The target is a cupin from Phascolarctobacterium.

Target sequence: MAVPAFAAESAPLHQTVKSLQKLEVKSAGNEHFTGEVVTAALYGPQAPSKSYAATVTFSPGARTYWHIHEMGQTLIVTEGTGWTQEWGKKPVMLKPGDIARCPPGVKHWHGGSAKMSMTHIALSEAGGTVTWLEPVSDEDYPKD

Starting nanobody, numbered sequentially along the chain: EVQLVESGGGLVQAGGSLRLSCVASGIIVRQSLIAWYRQPPGNERDWVATIWETFIDYADSVKGRFTVSRDNAKNTLYLQMNSLEPEDTATYYCWDLYGEIWGQGTLVTVSS

The two are predicted to dock like this:
């Protein structure tokens, strides 16, 4: 019996390069956000890695509800100004280049500033639960 | 405009099987990071499974019993649930992780 003359194996993986300007943007919806928030996927998991990433853009005054990531969450600010806050602590203003790292189990929120939008990359691990909690009220939200 | 609609829930006896569907409109399932979650009565939502392209991962409690699949022509995600146990009783949701869009949920009740 002759051995097949063709390679039946899958193609090797190759590097890809994407431009942020060409990413498709989606609304984040309203279930767990105040104001207008949009996201764009950067990449999804690829075995053996479980990491995934997106950009998230908050309109002025827009923000997440309070929430907890079982696997933690890392934010890298790329544009604008915004806020993040750990429960029980004062809000921290975010600016481009800032890195906000929220450990597993920590209640926090993040969003744009009252006067300016904010864009950050969100880095996450697949396979955990996100626990969404209460909204960040206008009274608790920093006006500046 | 963007919707995720779960269906296929119902009452099933322990050891039985059930297949849930999540039909999407306004997004392309093949190009989305989607997960199944469940909320047992009186409890918080728990992660069940995640699918992205060819990547699929499951919570330890369902590995070997549950299988996620996708029908791109129908823009539909499926959750095949086998060897069901009373602990699997919950409302099951699909969720687009990037868009933060949830479905309305479908109730699964597993009786002993």
């Amino acid at each position: 019996m002759a051995v097949p003359a063709f390679a039946a194996e899958s193609a090797p993986l190759h590097q890809t390069v994407k431009s942020l300007q060409k990413l498709e943007v989606k609304s984040a919806g309203n279930e767990h956000f105040t104001g207008e928030v949009v996201t764009a996927a950067l990449y999804g998991p690829q075995a053996p890695s479980k990491s995934y990433a997106a950009t998230v853009t908050f309109s002025p005054g827009a923000r997440t509800y309070w929430h907890i990531h079982e696997m933690g969450q890392t934010l890298i600010v790329t544009e604008g100004t915004g806020w993040t806050q750990e429960w029980g602590k004062k809000p921290v203003m975010l600016k481009p280049g800032d890195i906000a790292r929220c450990p597993p189990g920590v209640k926090h929120w993040h969003g744009g500033s009252a006067k300016m939008s904010m864009t950050h990359i969100a880095l996450s691990e697949a396979g955990g639960t996100v626990t969404w909690l209460e909204p960040v009220s206008d009274e608790d939200y920093p006006k500046d | 405009e963007v919707q995720l609609v779960e269906s296929g829930g119902g009452l099933v006896q322990a050891g039985g099987s059930l297949r849930l569907s999540c039909v999407a409109s306004g997004i392309i399932v093949r190009q989305s990071l989607i997960a199944w979650y469940r909320q047992p009565p009186g409890n918080e939502r728990d992660w069940v499974a995640t699918i992205w392209e060819t990547f699929i991962d499951y919570a330890d409690s369902v590995k070997g019993r549950f299988t996620v699949s996708r029908d791109n022509a129908k823009n539909t995600l499926y959750l095949q649930m086998n060897s069901l146990e009373p602990e699997d009783t919950a409302t099951y949701y699909c969720w687009d992780l990037y868009g933060e869009i949830w479905g309305q949920g479908t109730l699964v009740t597993v009786s002993s």

All structures and outcomes described here were computed, and none has been tested by experiment.

The first candidate, D57R in the binder's CDR2, underperformed the starting design in silico. It reversed a charge, but neither version could be placed reliably on the target, so no contact explained the difference.

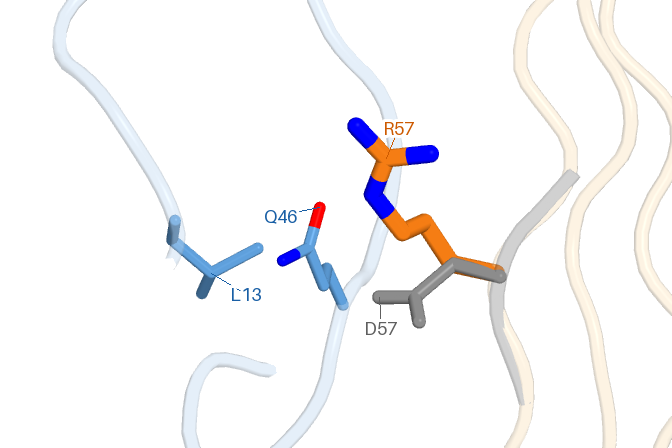
D57R near target L13 and Q46, with the old binder laid onto the new pose and, as in every close-up, the old side chain gray, the new one orange and target residues blue. Here and below, any dashes link polar atoms that lie close in one sampled model; a bond that most other predictions lack is treated as absent in the text.

F55Q, also in CDR2, had a negative predicted effect. An aromatic ring gave way to a polar amide, and the binding mode remained uncertain.

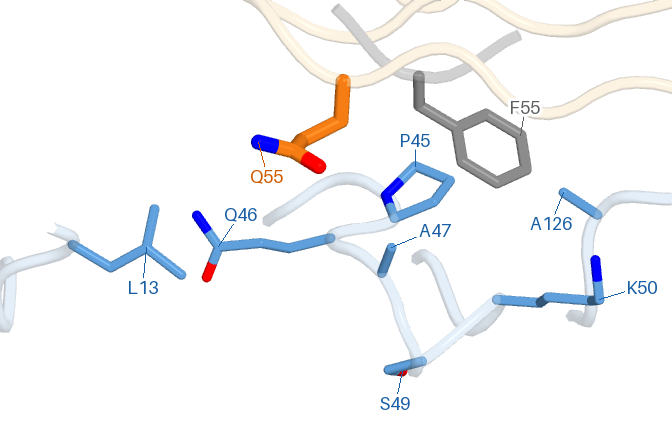
F55Q with target P45, Q46, A47 and K50.

With S32R in CDR1, predicted binding was reduced. The long, positively charged side chain brought no dependable placement on the target.

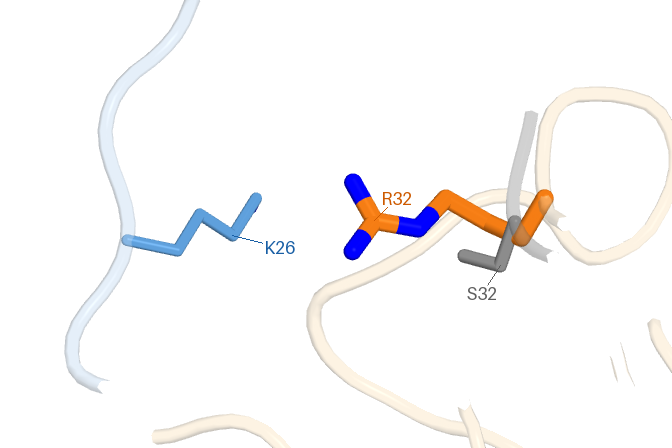
S32R beside target K26.

At the next CDR1 position, L33I underperformed in silico. It only moved a branch closer to the backbone, and with both complexes uncertain, the cause could not be traced.

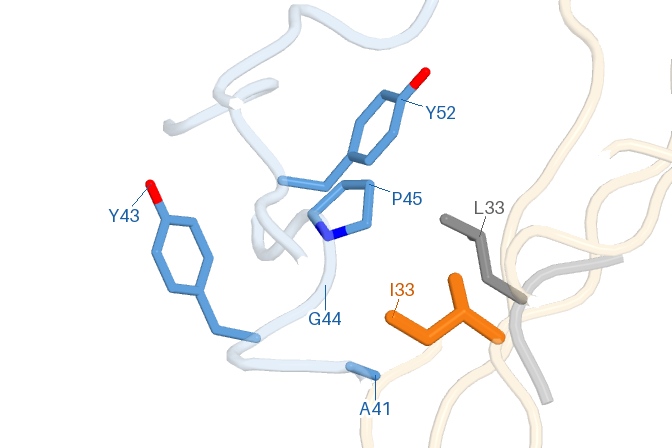
L33I with target A41, Y43, P45 and Y52.

L33G likewise reduced predicted binding. Removing the side chain did no more to settle the complex than reshaping it had, and leucine stayed.

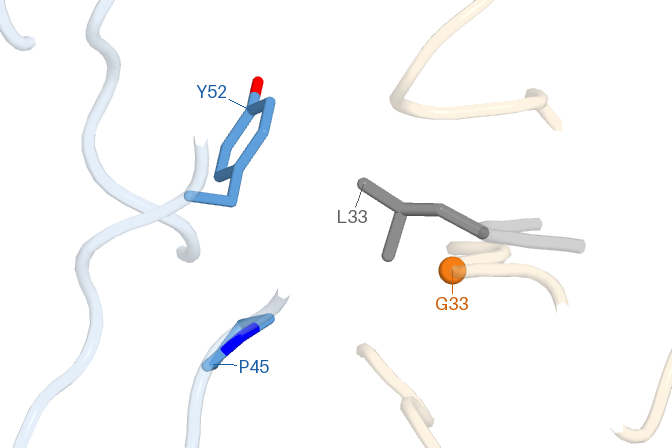
L33G with target P45 and Y52.

The predicted effect of W52R in CDR2 was negative. Exchanging a bulky aromatic group for a flexible cation left the binder's position unresolved, and the starting sequence remained the working design.

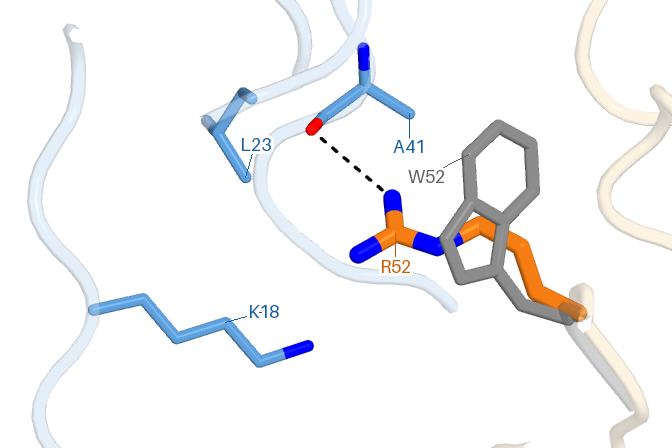
W52R near target K18, L23 and A41, with the old binder laid onto the new pose.

W52F improved predicted binding greatly and became the working design. A well-defined complex appeared, with binder F52 resting against target G44 and P45. Glycine exposes the backbone and proline offers a nonpolar ring, and both make good partners for a flat aromatic face. Phenylalanine plausibly fitted where the larger tryptophan could not.

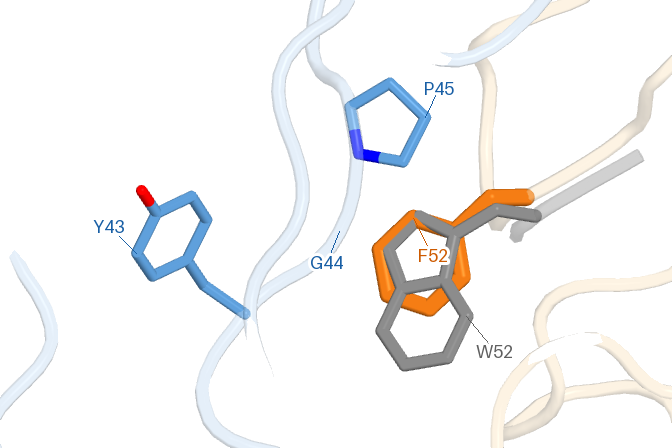
W52F with target Y43, G44 and P45.

F55L/L97M/G99D, spanning CDR2 and CDR3, underperformed the new working design by a wide margin in silico. Binder F55 had lain against target P45, Q46, A47 and K50, binder L97 had met target Y52, and binder G99 had grazed target S27, A28 and T39. The candidate lost this defined arrangement, and no single change could be blamed.

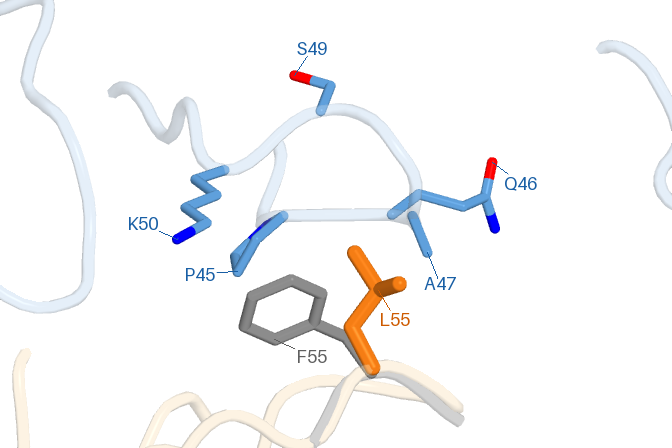
F55L with target P45, Q46, A47 and K50, the variant laid onto the earlier design's pose.

Y98K in CDR3 sharply reduced predicted binding. The tyrosine had packed against target A41 and Y52 and hydrogen-bonded to the backbone of target Y43 and G44, while its own backbone bonded to target T39. With lysine the complex became uncertain, probably because a slender, charged chain could not replace a ring on this largely nonpolar patch.

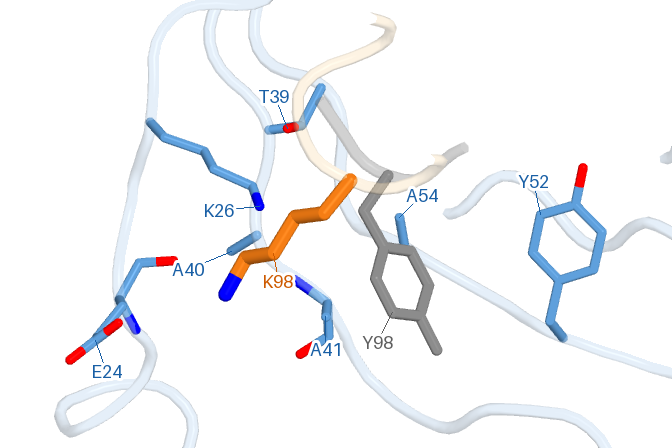
Y98K with target T39, A41 and Y52, the variant laid onto the earlier design's pose.

G99F had a large positive predicted effect and was carried forward. Where glycine had only brushed the surface, phenylalanine lay against target K26 and T39 and formed a backbone-to-backbone hydrogen bond with target G29. The binder's framework engaged too: its Y37 met target T129, and its W47 made a backbone hydrogen bond to the same residue. The gain could have come from the ring, from a better-seated main chain, or from both.

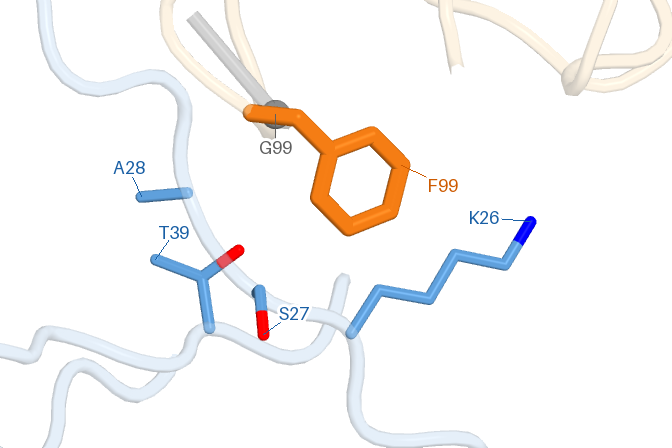
G99F with target K26, S27, A28 and T39.

Predicted binding fell steeply with T50G/D57P/E100K. In the working design, binder T50 had only skimmed target A126, but binder D57 had formed a salt bridge with target K50, and binder E100 had hydrogen-bonded to target H32 and leaned on target H32 and F33. No reliable complex survived. Loss of the salt bridge, the charge reversal and altered backbone flexibility were all possible causes, and this candidate could not separate them.

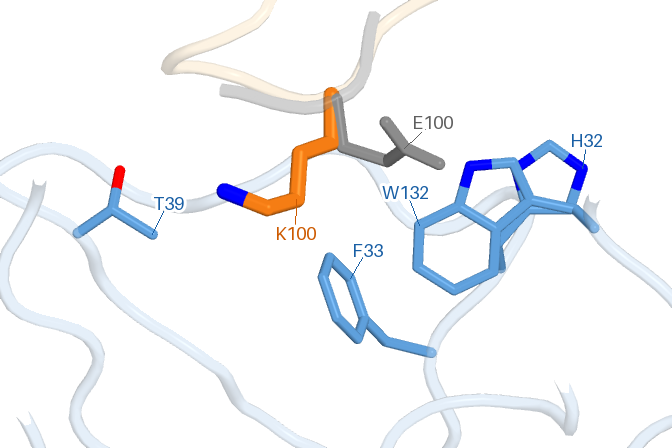
E100K with target H32, F33, T39 and W132, the variant laid onto the earlier design's pose.

F99S left predicted binding essentially unchanged. Serine gave up the packing against target K26 and T39 but kept the backbone bond to target G29, and binder E100 gained a contact with target A28. The ring therefore seemed dispensable. The earlier gain may have owed more to replacing a flexible glycine and securing the main chain. The working design kept F99.

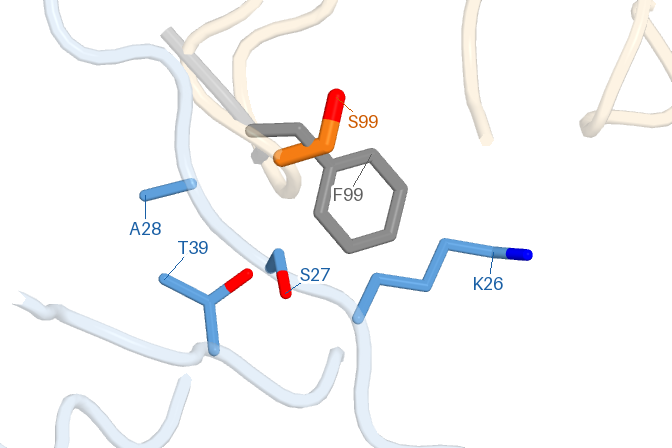
F99S with target K26, S27, A28 and T39.

In silico, F52L fell far short of the working design. The contact with target G44 and P45 was no longer resolved, nor was the complex as a whole. Leucine is hydrophobic but lacks a flat face, which suggested that shape mattered here as well as nonpolar character.

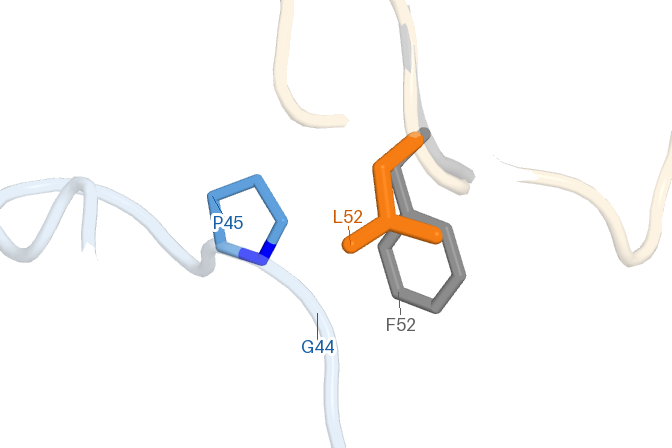
F52L with target G44 and P45, the variant laid onto the earlier design's pose.

I27Y in CDR1 had a negative predicted effect. Isoleucine and tyrosine each made only glancing contact with target K26, so the contacts did not account for the decline.

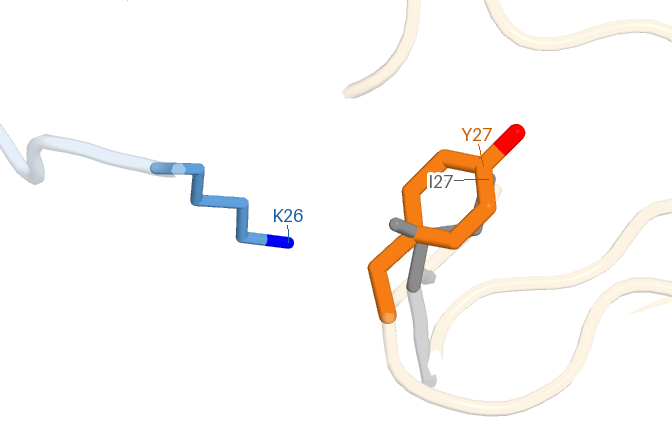
I27Y beside target K26.

With F55I, predicted binding was much reduced. Binder F55 had spanned target P45, Q46, A47, K50 and A126, and with isoleucine the placement became unreliable. A broad ring probably covered this loop surface better than a compact, branched group could. That reading also fitted the results with glutamine and leucine, although the first came before any defined complex and the second came with other changes.

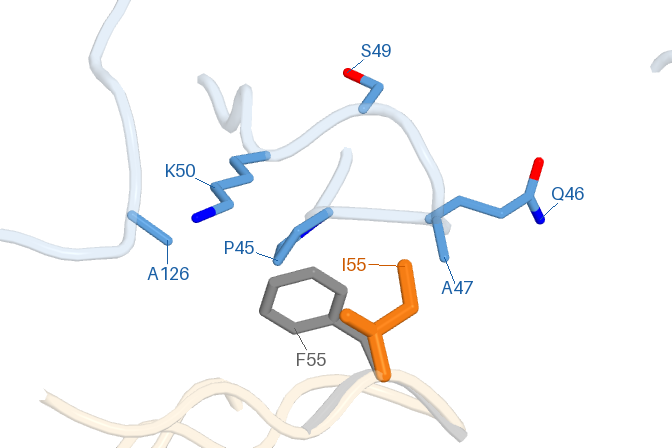
F55I with target P45, Q46, A47, K50 and A126, the variant laid onto the earlier design's pose.

L97E/Y98F/E100L outperformed the working design in silico and replaced it. Binder E97 kept the packing against target Y52 and added a hydrogen bond to it. Binder F98 lost the tyrosine's hydrogen bonds to the backbone of target Y43 and G44, yet still lay against target A41 and Y43 and kept its backbone bond to target T39. Binder L100 gave up the glutamate's contacts with target H32, stayed against target F33, and gained packing with target A28 and a backbone bond to target G29. Elsewhere, binder V2 reached target K26 and binder W95 reached target H32. The credit belonged to the three changes together, though the hydroxyl at binder position 98 was evidently not essential in this setting.

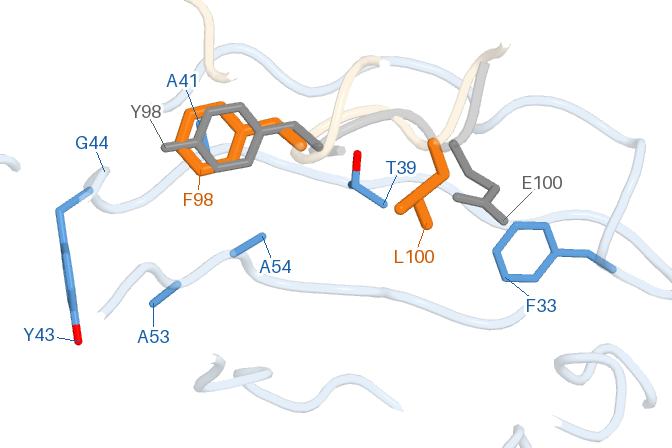
Y98F and E100L with target F33, T39, A41, Y43 and G44.

F52I had a strongly negative predicted effect and was not kept. As with leucine, the defined complex was lost, and with it the ring's contact with target G44 and P45. Of the five residues seen at binder position 52, only phenylalanine supported a clear binding mode, consistent with a site that needs a flat ring of modest size.

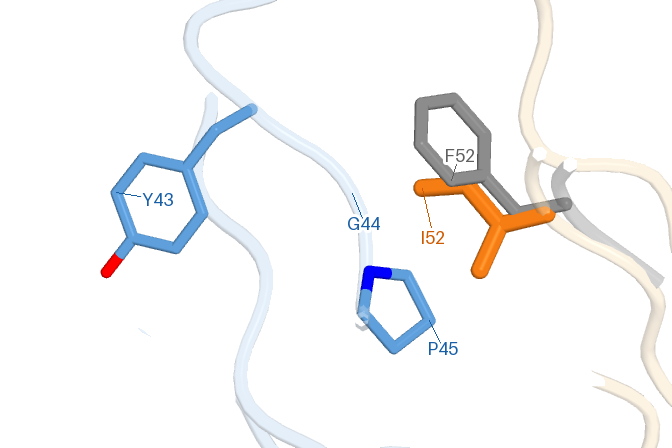
F52I with target Y43, G44 and P45, the variant laid onto the earlier design's pose.

The best design overall carried W52F/L97E/Y98F/G99F/E100L. It far outperformed the start in silico, and its interface was predicted with confidence.

Final sequence: EVQLVESGGGLVQAGGSLRLSCVASGIIVRQSLIAWYRQPPGNERDWVATIFETFIDYADSVKGRFTVSRDNAKNTLYLQMNSLEPEDTATYYCWDEFFLIWGQGTLVTVSS

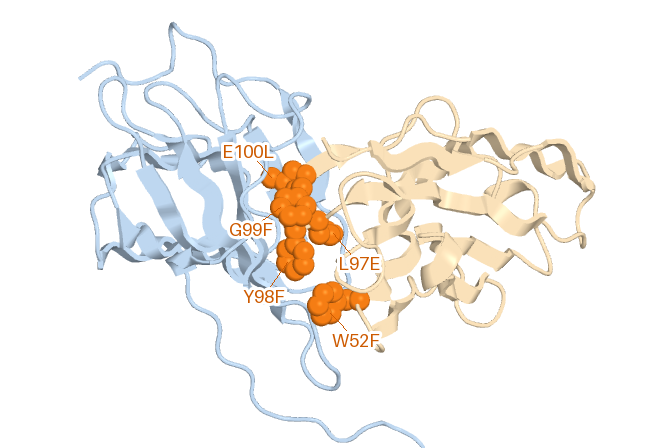
The whole final complex, with the target pale blue, the binder pale orange and the side chains that differ from the start as orange spheres.

The predictions favored a binder that covered the target's G44–K50 loop with two phenylalanines, F52 against target G44 and P45 and F55 across the stretch that follows. Beside them, binder D57 paired its negative charge with target K50, and binder L33 lay against target P45 and Y52, although the value of these two contacts was never isolated in a defined complex.

In CDR3, the predictions favored an aromatic ring at position 98 against target A41 and Y43, with backbone hydrogen bonds tying the loop to target T39 and G29. Position 99 did about as well with serine as with phenylalanine, and less well with glycine. The best combination also placed a hydrogen-bonding glutamate at binder 97, next to target Y52, and a nonpolar leucine at binder 100, next to target A28 and F33. The framework completed the modelled interface, with binder Y37 and W47 along target G127–V130, binder W95 against target H32 and W132, and binder W102 against target H32.

The clearest things to avoid, by these predictions, were tryptophan, arginine or branched aliphatic residues at binder position 52, loss of the ring at 55, and lysine at 98. None of the changes tried in CDR1 helped.